The target is 1-(5-phosphoribosyl)-5-[(5-phosphoribosylamino)methylideneamino] imidazole-4-carboxamide isomerase 1 (hisA1) from Ruegeria sp.

Target sequence: MMIYPTMELLDGRCVTLDKGNLDAPMIWHVDPVETAKGFAEAGAEWMHLTDFNALQGDSSNQDLVEELIRTAGLPIQLGGGIRSREQAEFWIEKGVGRVVIGTMAAYDPAAVAELAKYYPDQVVLAVDVWQGQVMTEGWRKSGAWTPEAFVKAFGNAPFAGILVTDIDSDMSDLDAQLGLISGLAEQAHSPVIASGVVRSKDDISRLKYLPNISGALVGRALFNKTITLEEAMETAQPNPEPVAEFL

Starting nanobody, numbered sequentially: EVQLVESGGGLVQPGGSLTLSCAASGFTVSSNYLAWYRQAPGKKRELVAGITNAGHATQRDSVRGRFTISRDNAKNSVYLQMNSLRAEDTAVYYCVTWTQEGEKTFDYWGQGTLVTVSS

This is the structural model for those sequences.
């Protein structure tokens, strides 16, 4: 199972939002560029990057995100404010590894399915869930979709991944979160990436035994130092096959 | 104690320039994220420019190419160079930093310096 060290940006700072609350972010006392380089140095194969300013239509982070793409030393999957094919193509041209698309997919599933076909391995579908509903517009608006119906609307469109985020993790127990993610993974035709469920090594251990879970985002737990990136990646590796010493 | 003191605000004509200064005490500017925010009457506070711990700058799109944030570690100070000023730049400008204790964020704001751009 792949670990995606996860960085979230607001006003040029690494943040964690409590239940998507942009008005009271937890601000981590780290440099975004140096942090991303640290992910590469630790041996991560990908990182996930969310631009919360872009989610609000604010391009204040654009230069920083471009610098991260050029200098972090690992491929980036980028979410936030990608609302058209033109915006997706802008970031692909800048060298982002994948674009993460949620709101556009909720409003025009056919267009996003076609984008995924045109850019193989470069489009991730975002499924952001709060109280059983798919959220859109930077987690500010409940859409018309249940998570199951939303994923079904894309049929077998060839996404690089389906990123399932539980926005309100404090109101859901872990078993309900894993039940949602596992249920979506059973019906999906693309690999599922879990978000909002990793608080410790134990959560990684539980996820890696679920069928069709290809990866997990780890954000807050890295920044609050509950787990190191190296520990997360080690825990996510398949158990080695048993070796009989006297056979 | 963390303290931030802004200076350099004033009245300026459109197209003019100002340099805002922020003297910091109680911490080292090279170890903290620092930013300039502004608030016009009846508006929300908004980011103008920020500088990360390692010296990487961000800036509001409307000030890109006109404003430059910088720091001077020897003077423990942060600056905002404001060029090509416009009427919409009229606001109270605040120097801001944040500290962290565990998962709690503590923000520190200066008293603000008024910039008025008037024809």
């Amino acid at each position: 199972m792949m670990i995606y060290p996860t960085m979230e940006l607001l006003d040029g700072r690494c943040v964690t939002l409590d239940k998507g609350n942009l008005d009271a972010p937890m601000i981590w006392h780290v440099d975004p560029v140096e942090t991303a380089k640290g992910f590469a140095e630790a041996g991560a194969e990908w990182m996930h990057l969310t631009d919360f300013n872009a989610l609000q239509g604010d391009s204040s982070n654009q230069d920083l995100v471009e610098e991260l793409i050029r200098t972090a030393g690992l491929p980036i999957q980028l979410g936030g404010g990608i609302r058209s094919r033109e915006q997706a193509e802008f970031w692909i041209e800048k060298g982002v590894g994948r674009v993460v698309i949620g709101t556009m997919a909720a409003y025009d599933p056919a267009a996003v399915a076609e984008l995924a076909k045109y850019y193989p391995d470069q489009v991730v579908l975002a499924v952001d869930v709060w109280q059983g509903q798919v959220m859109t517009e930077g987690w500010r608006k409940s859409g018309a979709w249940t998570p199951e119906a939303f994923v079904k609307a894309f049929g077998n469109a060839p996404f690089a991944g389906i990123l399932v985020t539980d926005i309100d993790s404090d109101m859901s127990d872990l078993d309900a979160q894993l039940g949602l993610i596992s249920g979506l993974a059973e019906q999906a035709h693309s690999p599922v990436i879990a978000s909002g469920v990793v608080r410790s090594k134990d959560d990684i251990s539980r996820l890696k035994y679920l069928p069709n879970i290809s990866g997990a985002l780890v954000g807050r737990a890295l920044f609050n130092k509950t787990i190191t990136l190296e520990e997360a990646m080690e825990t996510a590796q398949p158990n080695p096959e048993p070796v009989a010493e006297f056979l | 104690e963390v303290q931030l003191v802004e200076s350099g605000g004033g009245l300026v004509q459109p197209g003019g320039s100002l340099t805002l200064s922020c003297a910091a005490s109680g911490f080292t500017v090279s170890s903290n994220y620092l930013a300039w925010y502004r608030q016009a009457p009846g508006k929300k506070r908004e980011l103008v420019a920020g500088i990360t711990n390692a010296g990487h700058a961000t800036q509001r799109d409307s000030v890109r190419g006109r404003f430059t944030i910088s720091r001077d570690n020897a003077k423990n100070s942060v600056y905002l160079q404001m060029n090509s000023l416009r009427a919409e730049d009229t606001a109270v400008y605040y120097c801001v930093t944040w500290t962290q204790e565990g998962e709690k964020t503590f923000d520190y704001w200066g008293q603000g310096t008024l910039v008025t751009v008037s024809s």

Every structure and binding outcome here is a computed prediction, not a measurement.

Does S to V at position 31 of the binder leave predicted binding unchanged?

Result: No, predicted binding goes down, and the starting design remains the parent. This CDR1 residue loses its backbone hydrogen bond to target H29. Binder S30 and N32 gain bonds to H29, but binder A54 loses target D31, suggesting that branched valine shifts the neighboring loops.

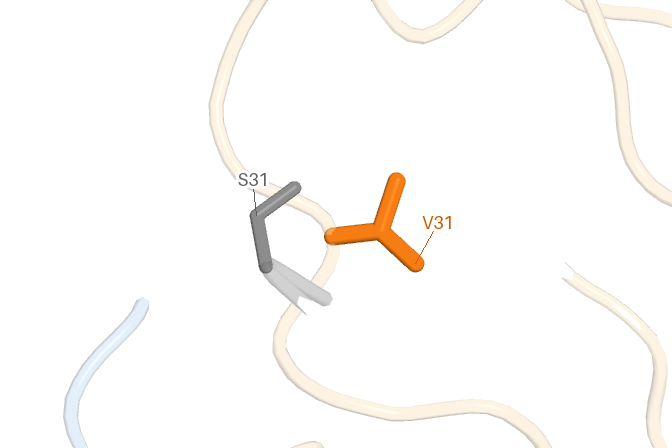
S to V at position 31, with the old side chain gray and the new orange; target residues, blue in close-ups, are too distant to appear here. Each close-up shows one of several predicted models, with close polar atoms joined by dashes; the text goes by what most predictions agree on, which may be fewer bonds.

Does E to H at position 103 leave predicted affinity intact?

Result: No, modeled affinity drops sharply. The parent's CDR3 glutamate, which stays, forms a salt bridge with target R220 and hydrogen-bonds to target N224. Histidine's ring may fit poorly there, but the mutant cannot be placed reliably on the target.

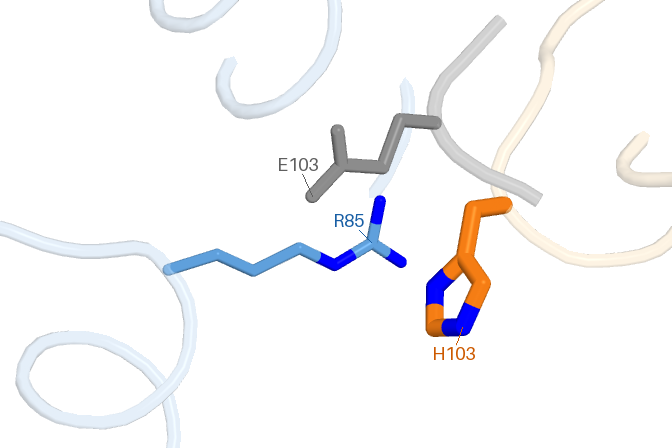
E to H at position 103, with the parent overlaid on the mutant's pose and target R85 drawn.

True or false: the mutant with W to Y at position 98 would outperform the parent in modeled binding.

Result: True, it is predicted to outperform it and becomes the parent. Both rings rest against target R13 and I27, but tyrosine adds a hydrogen bond to R13. That bond in CDR3 probably outweighs the contacts CDR2 loses with target D31 and P32.

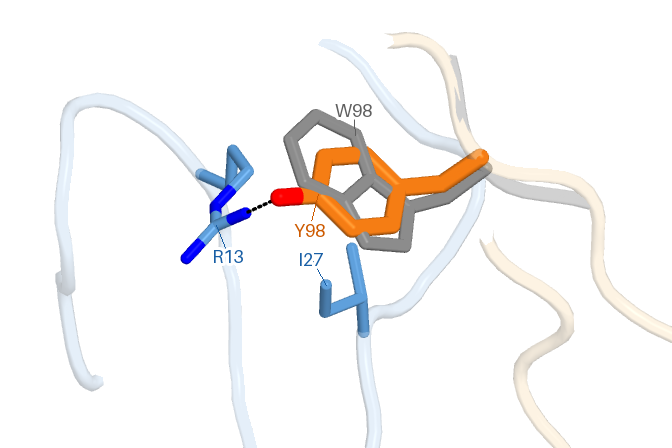
W to Y at position 98, with target R13 and I27.

Do Y to L at position 98 and Q to V at position 100 leave predicted binding unchanged?

Result: No, predicted binding falls steeply, and the parent stands. Leucine cannot reproduce tyrosine's hydrogen bond to target R13, and valine has less reach than glutamine, which lies along target M26, W28 and H29. Either loss could matter, and the mutant's placement is uncertain.

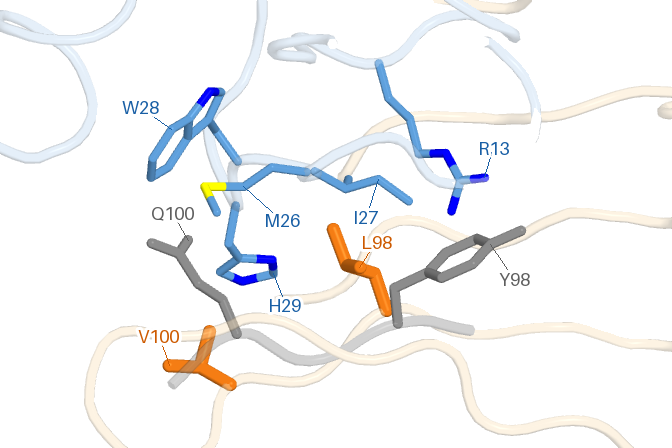
Y to L at position 98 and Q to V at position 100, with target R13 and M26 through H29.

Do N to Q at position 53, A to T at position 57 and Q to N at position 59 leave predicted affinity intact?

Result: No, computed affinity actually increases greatly, and all three CDR2 mutations carry forward. Where binder N53 only grazes target D31, the longer Q53 lies against V30 and D31 and hydrogen-bonds to the V30 backbone. Position 59 trades a hydrogen bond to target D63 for one between its backbone and that of target S60, while T57 brushes target D63 and L64. The new bonds to the target's backbone plausibly help, but no single mutation can be credited.

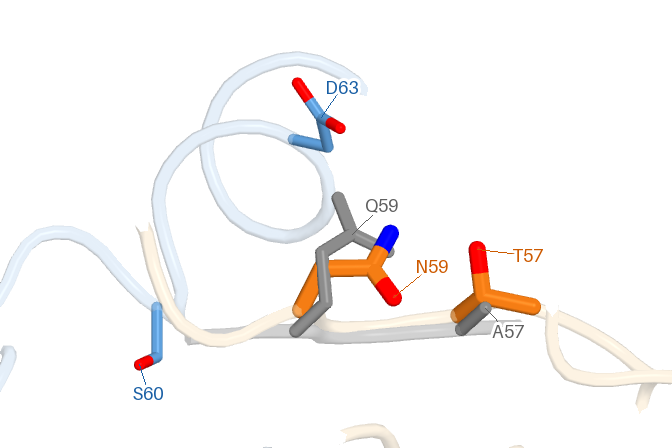
Q to N at position 59 and A to T at position 57, with target S60 and D63.

True or false: the mutant with Y to R at position 33 and H to W at position 56 would outperform the parent in modeled binding.

Result: False, it is expected to underperform badly and is set aside. In the parent, Y33 hydrogen-bonds to the target D11 backbone and covers G12 and R13, while H56 meets target V33 and E67. Arginine might repel R13, or tryptophan might be too bulky, but no dependable complex emerges to tell which.

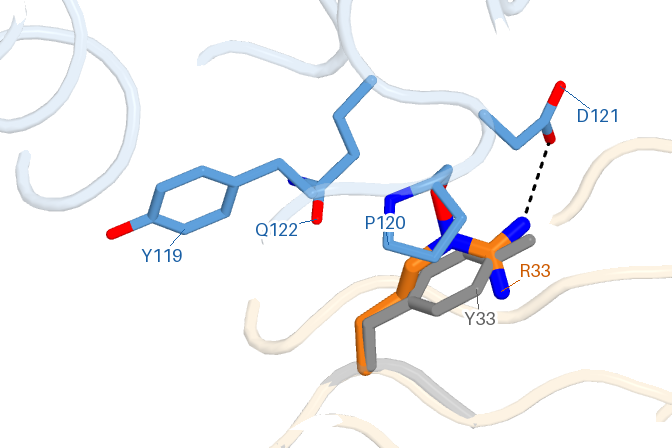
Y to R at position 33, with the parent overlaid on the mutant's pose and target Y119 through Q122 drawn.

Do T to N at position 52 and T to A at position 57 leave predicted binding unchanged?

Result: No, modeled binding goes far down, so both threonines stay. Binder T52 hydrogen-bonds to target D31 and leans on P32, a pairing suited to its hydroxyl and methyl groups. Binder T57 makes only glancing contact, yet with the mutant's pose unresolved, either mutation could be responsible.

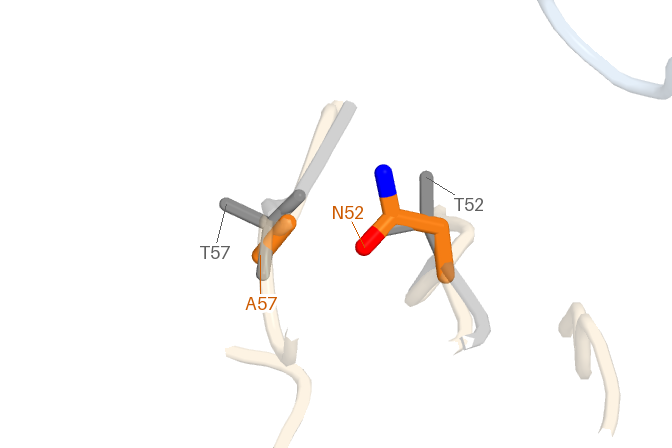
T to N at position 52 and T to A at position 57, with the parent overlaid on the mutant's pose and no target residue in range.

Do T to V at position 52 and T to A at position 57 leave predicted affinity intact?

Result: No, predicted affinity drops heavily, and the parent is kept. Valine mimics threonine's shape but cannot hydrogen-bond to target D31, which suggests the hydroxyl matters. However, the pose is again unreliable, and this mutant shares A57 with the previous one, so position 52 is not isolated.

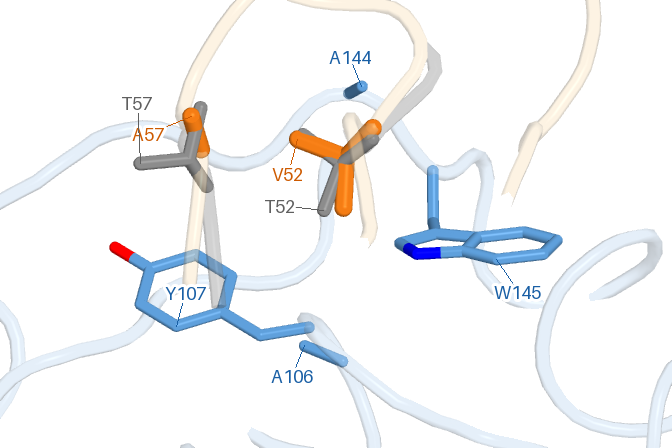
T to V at position 52 and T to A at position 57, with the parent overlaid on the mutant's pose and target A106, Y107, A144 and W145 drawn.

True or false: the mutant with A to R at position 54 and E to Q at position 103 would outperform the parent in modeled binding.

Result: False, the two are predicted to roughly tie, and the parent stays. Binder R54 keeps the backbone hydrogen bond to target D31 and also reaches E34. Binder Q103 still touches target N224 but loses the hydrogen bond to it, the W28 contact and the R220 salt bridge. The effects may cancel, or both may be small.

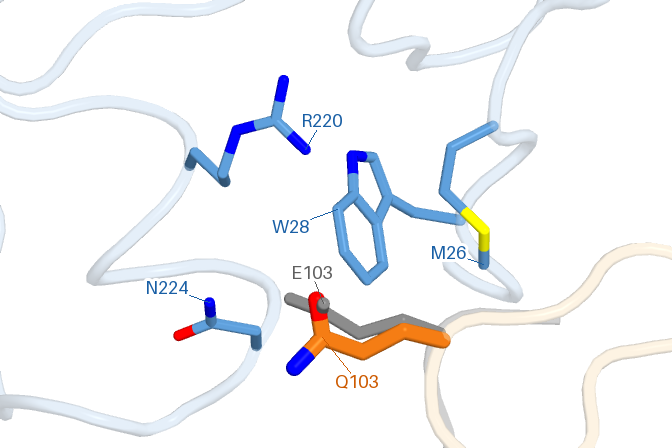
E to Q at position 103, with target M26, W28, R220 and N224.

Does Q to F at position 53 leave predicted binding unchanged?

Result: No, computed binding goes down sharply, and Q53 is retained. Phenylalanine's side chain cannot hydrogen-bond to the target V30 backbone, and its ring may crowd target D31. This remains an inference, since the mutant has no trustworthy pose.

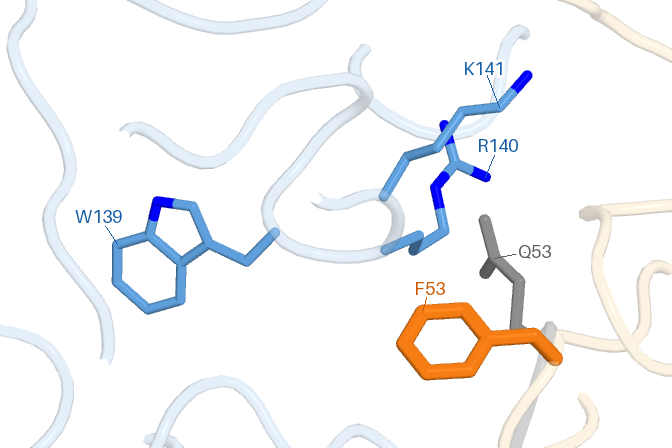
Q to F at position 53, with the parent overlaid on the mutant's pose and target W139, R140 and K141 drawn.

Do A to G at position 54 and T to V at position 58 leave predicted affinity intact?

Result: No, predicted affinity actually increases slightly, making this the new parent. Binder V58 keeps contact with target G12 and L64 and adds S60, while binder Y33 gains packing against target D11. Binder G54 gives up packing against target D31 but keeps its backbone hydrogen bond. Nonpolar valine may suit L64 better, though neither mutation is tested alone.

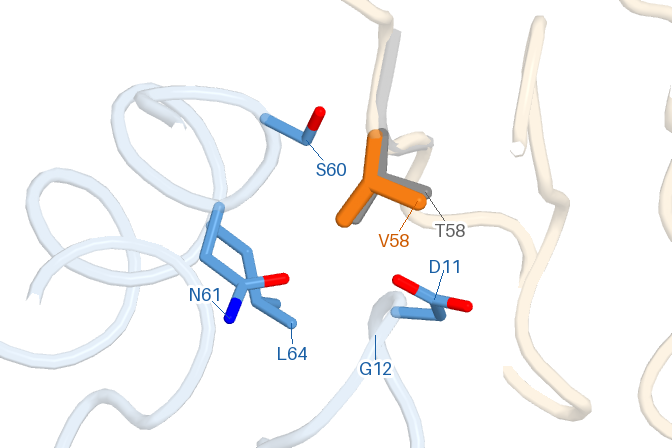
T to V at position 58, with target D11, G12, S60, N61 and L64.

True or false: the mutant with G to R at position 54 and E to V at position 103 would outperform the parent in modeled binding.

Result: False, a near tie is expected, and neither mutation is kept. Binder R54 forms a salt bridge with target E34. Binder V103 still sits against target W28 and N224 but loses the R220 salt bridge and N224 hydrogen bond. One charge pair may be compensating for the other.

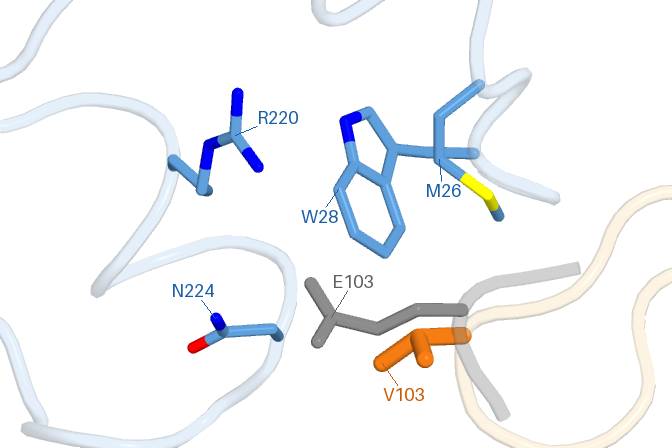
E to V at position 103, with target M26, W28, R220 and N224.

Does Q to F at position 100 leave predicted binding unchanged?

Result: Yes, modeled binding is essentially unchanged, and Q100 stays. Phenylalanine keeps contact with target W28 and H29 and swaps M26 for I27. Binder positions 31 and 100 both lose hydrogen bonds to H29, a cost that aromatic packing may offset.

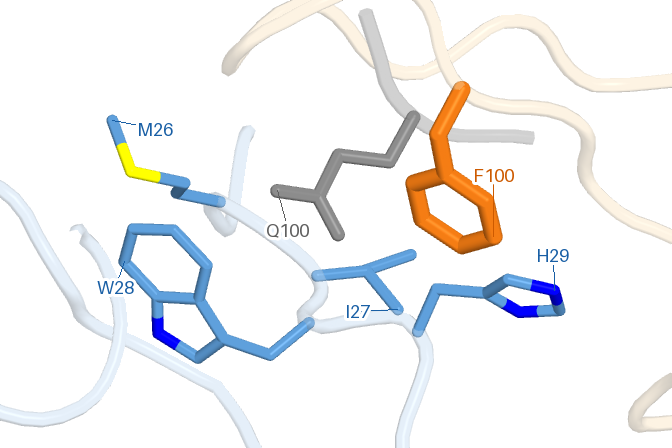
Q to F at position 100, with target M26, I27, W28 and H29.

Do N to L at position 32 and Y to I at position 98 leave predicted affinity intact?

Result: No, computed affinity drops, and the parent holds. Binder L32 loses asparagine's contact with target H29. Binder I98 keeps target I27 and gains a backbone hydrogen bond to H29, but loses R13 entirely. Either loss may explain the decline, which comes despite added CDR2 contacts.

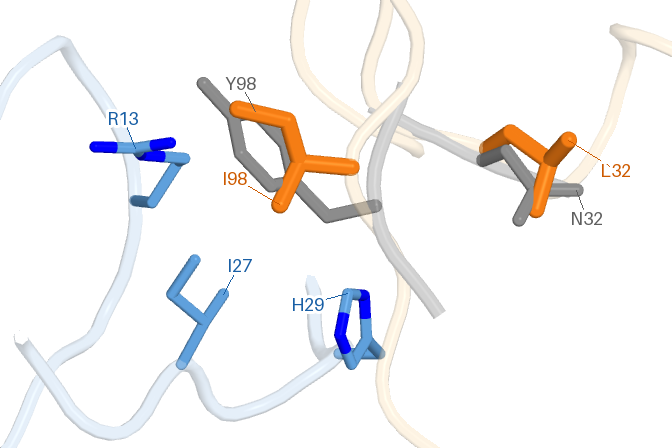
N to L at position 32 and Y to I at position 98, with target R13, I27 and H29.

The best design overall carries Q53, G54, T57, V58, N59 and Y98. Its interface is modeled with confidence, and it is predicted to bind far better than the start.

Final sequence: EVQLVESGGGLVQPGGSLTLSCAASGFTVSSNYLAWYRQAPGKKRELVAGITQGGHTVNRDSVRGRFTISRDNAKNSVYLQMNSLRAEDTAVYYCVTYTQEGEKTFDYWGQGTLVTVSS

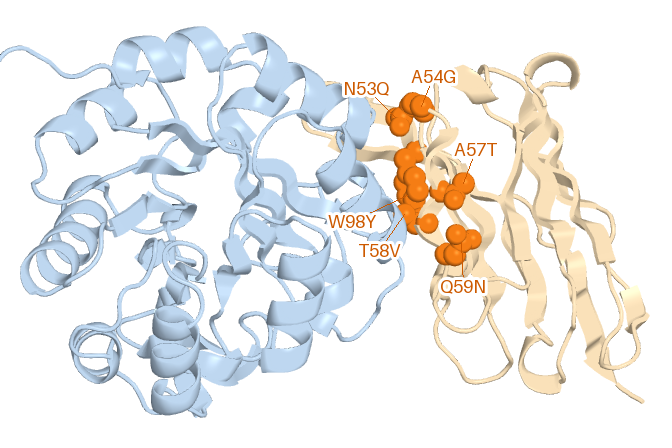
The final complex, with the target pale blue, the binder pale orange and side chains that differ from the start as orange spheres.

Against this target, the predictions favor side chains that both pack and hydrogen-bond. The clearest cases are binder Y98 at target R13 and I27, and binder Q53 at target V30 and D31. Combined mutations give less direct support for polar N32 and T52, aromatic Y33 and H56, small G54, nonpolar V58, and T57 alongside N59 in the binder.

There is some latitude: binder position 100 accepts glutamine or phenylalanine, and position 103 accepts glutamine or valine in place of glutamate, at least alongside R54. The predictions disfavor binder V31, F53 and H103 individually, and the pairs L98 with V100, L32 with I98, R33 with W56, and N52 or V52 with A57.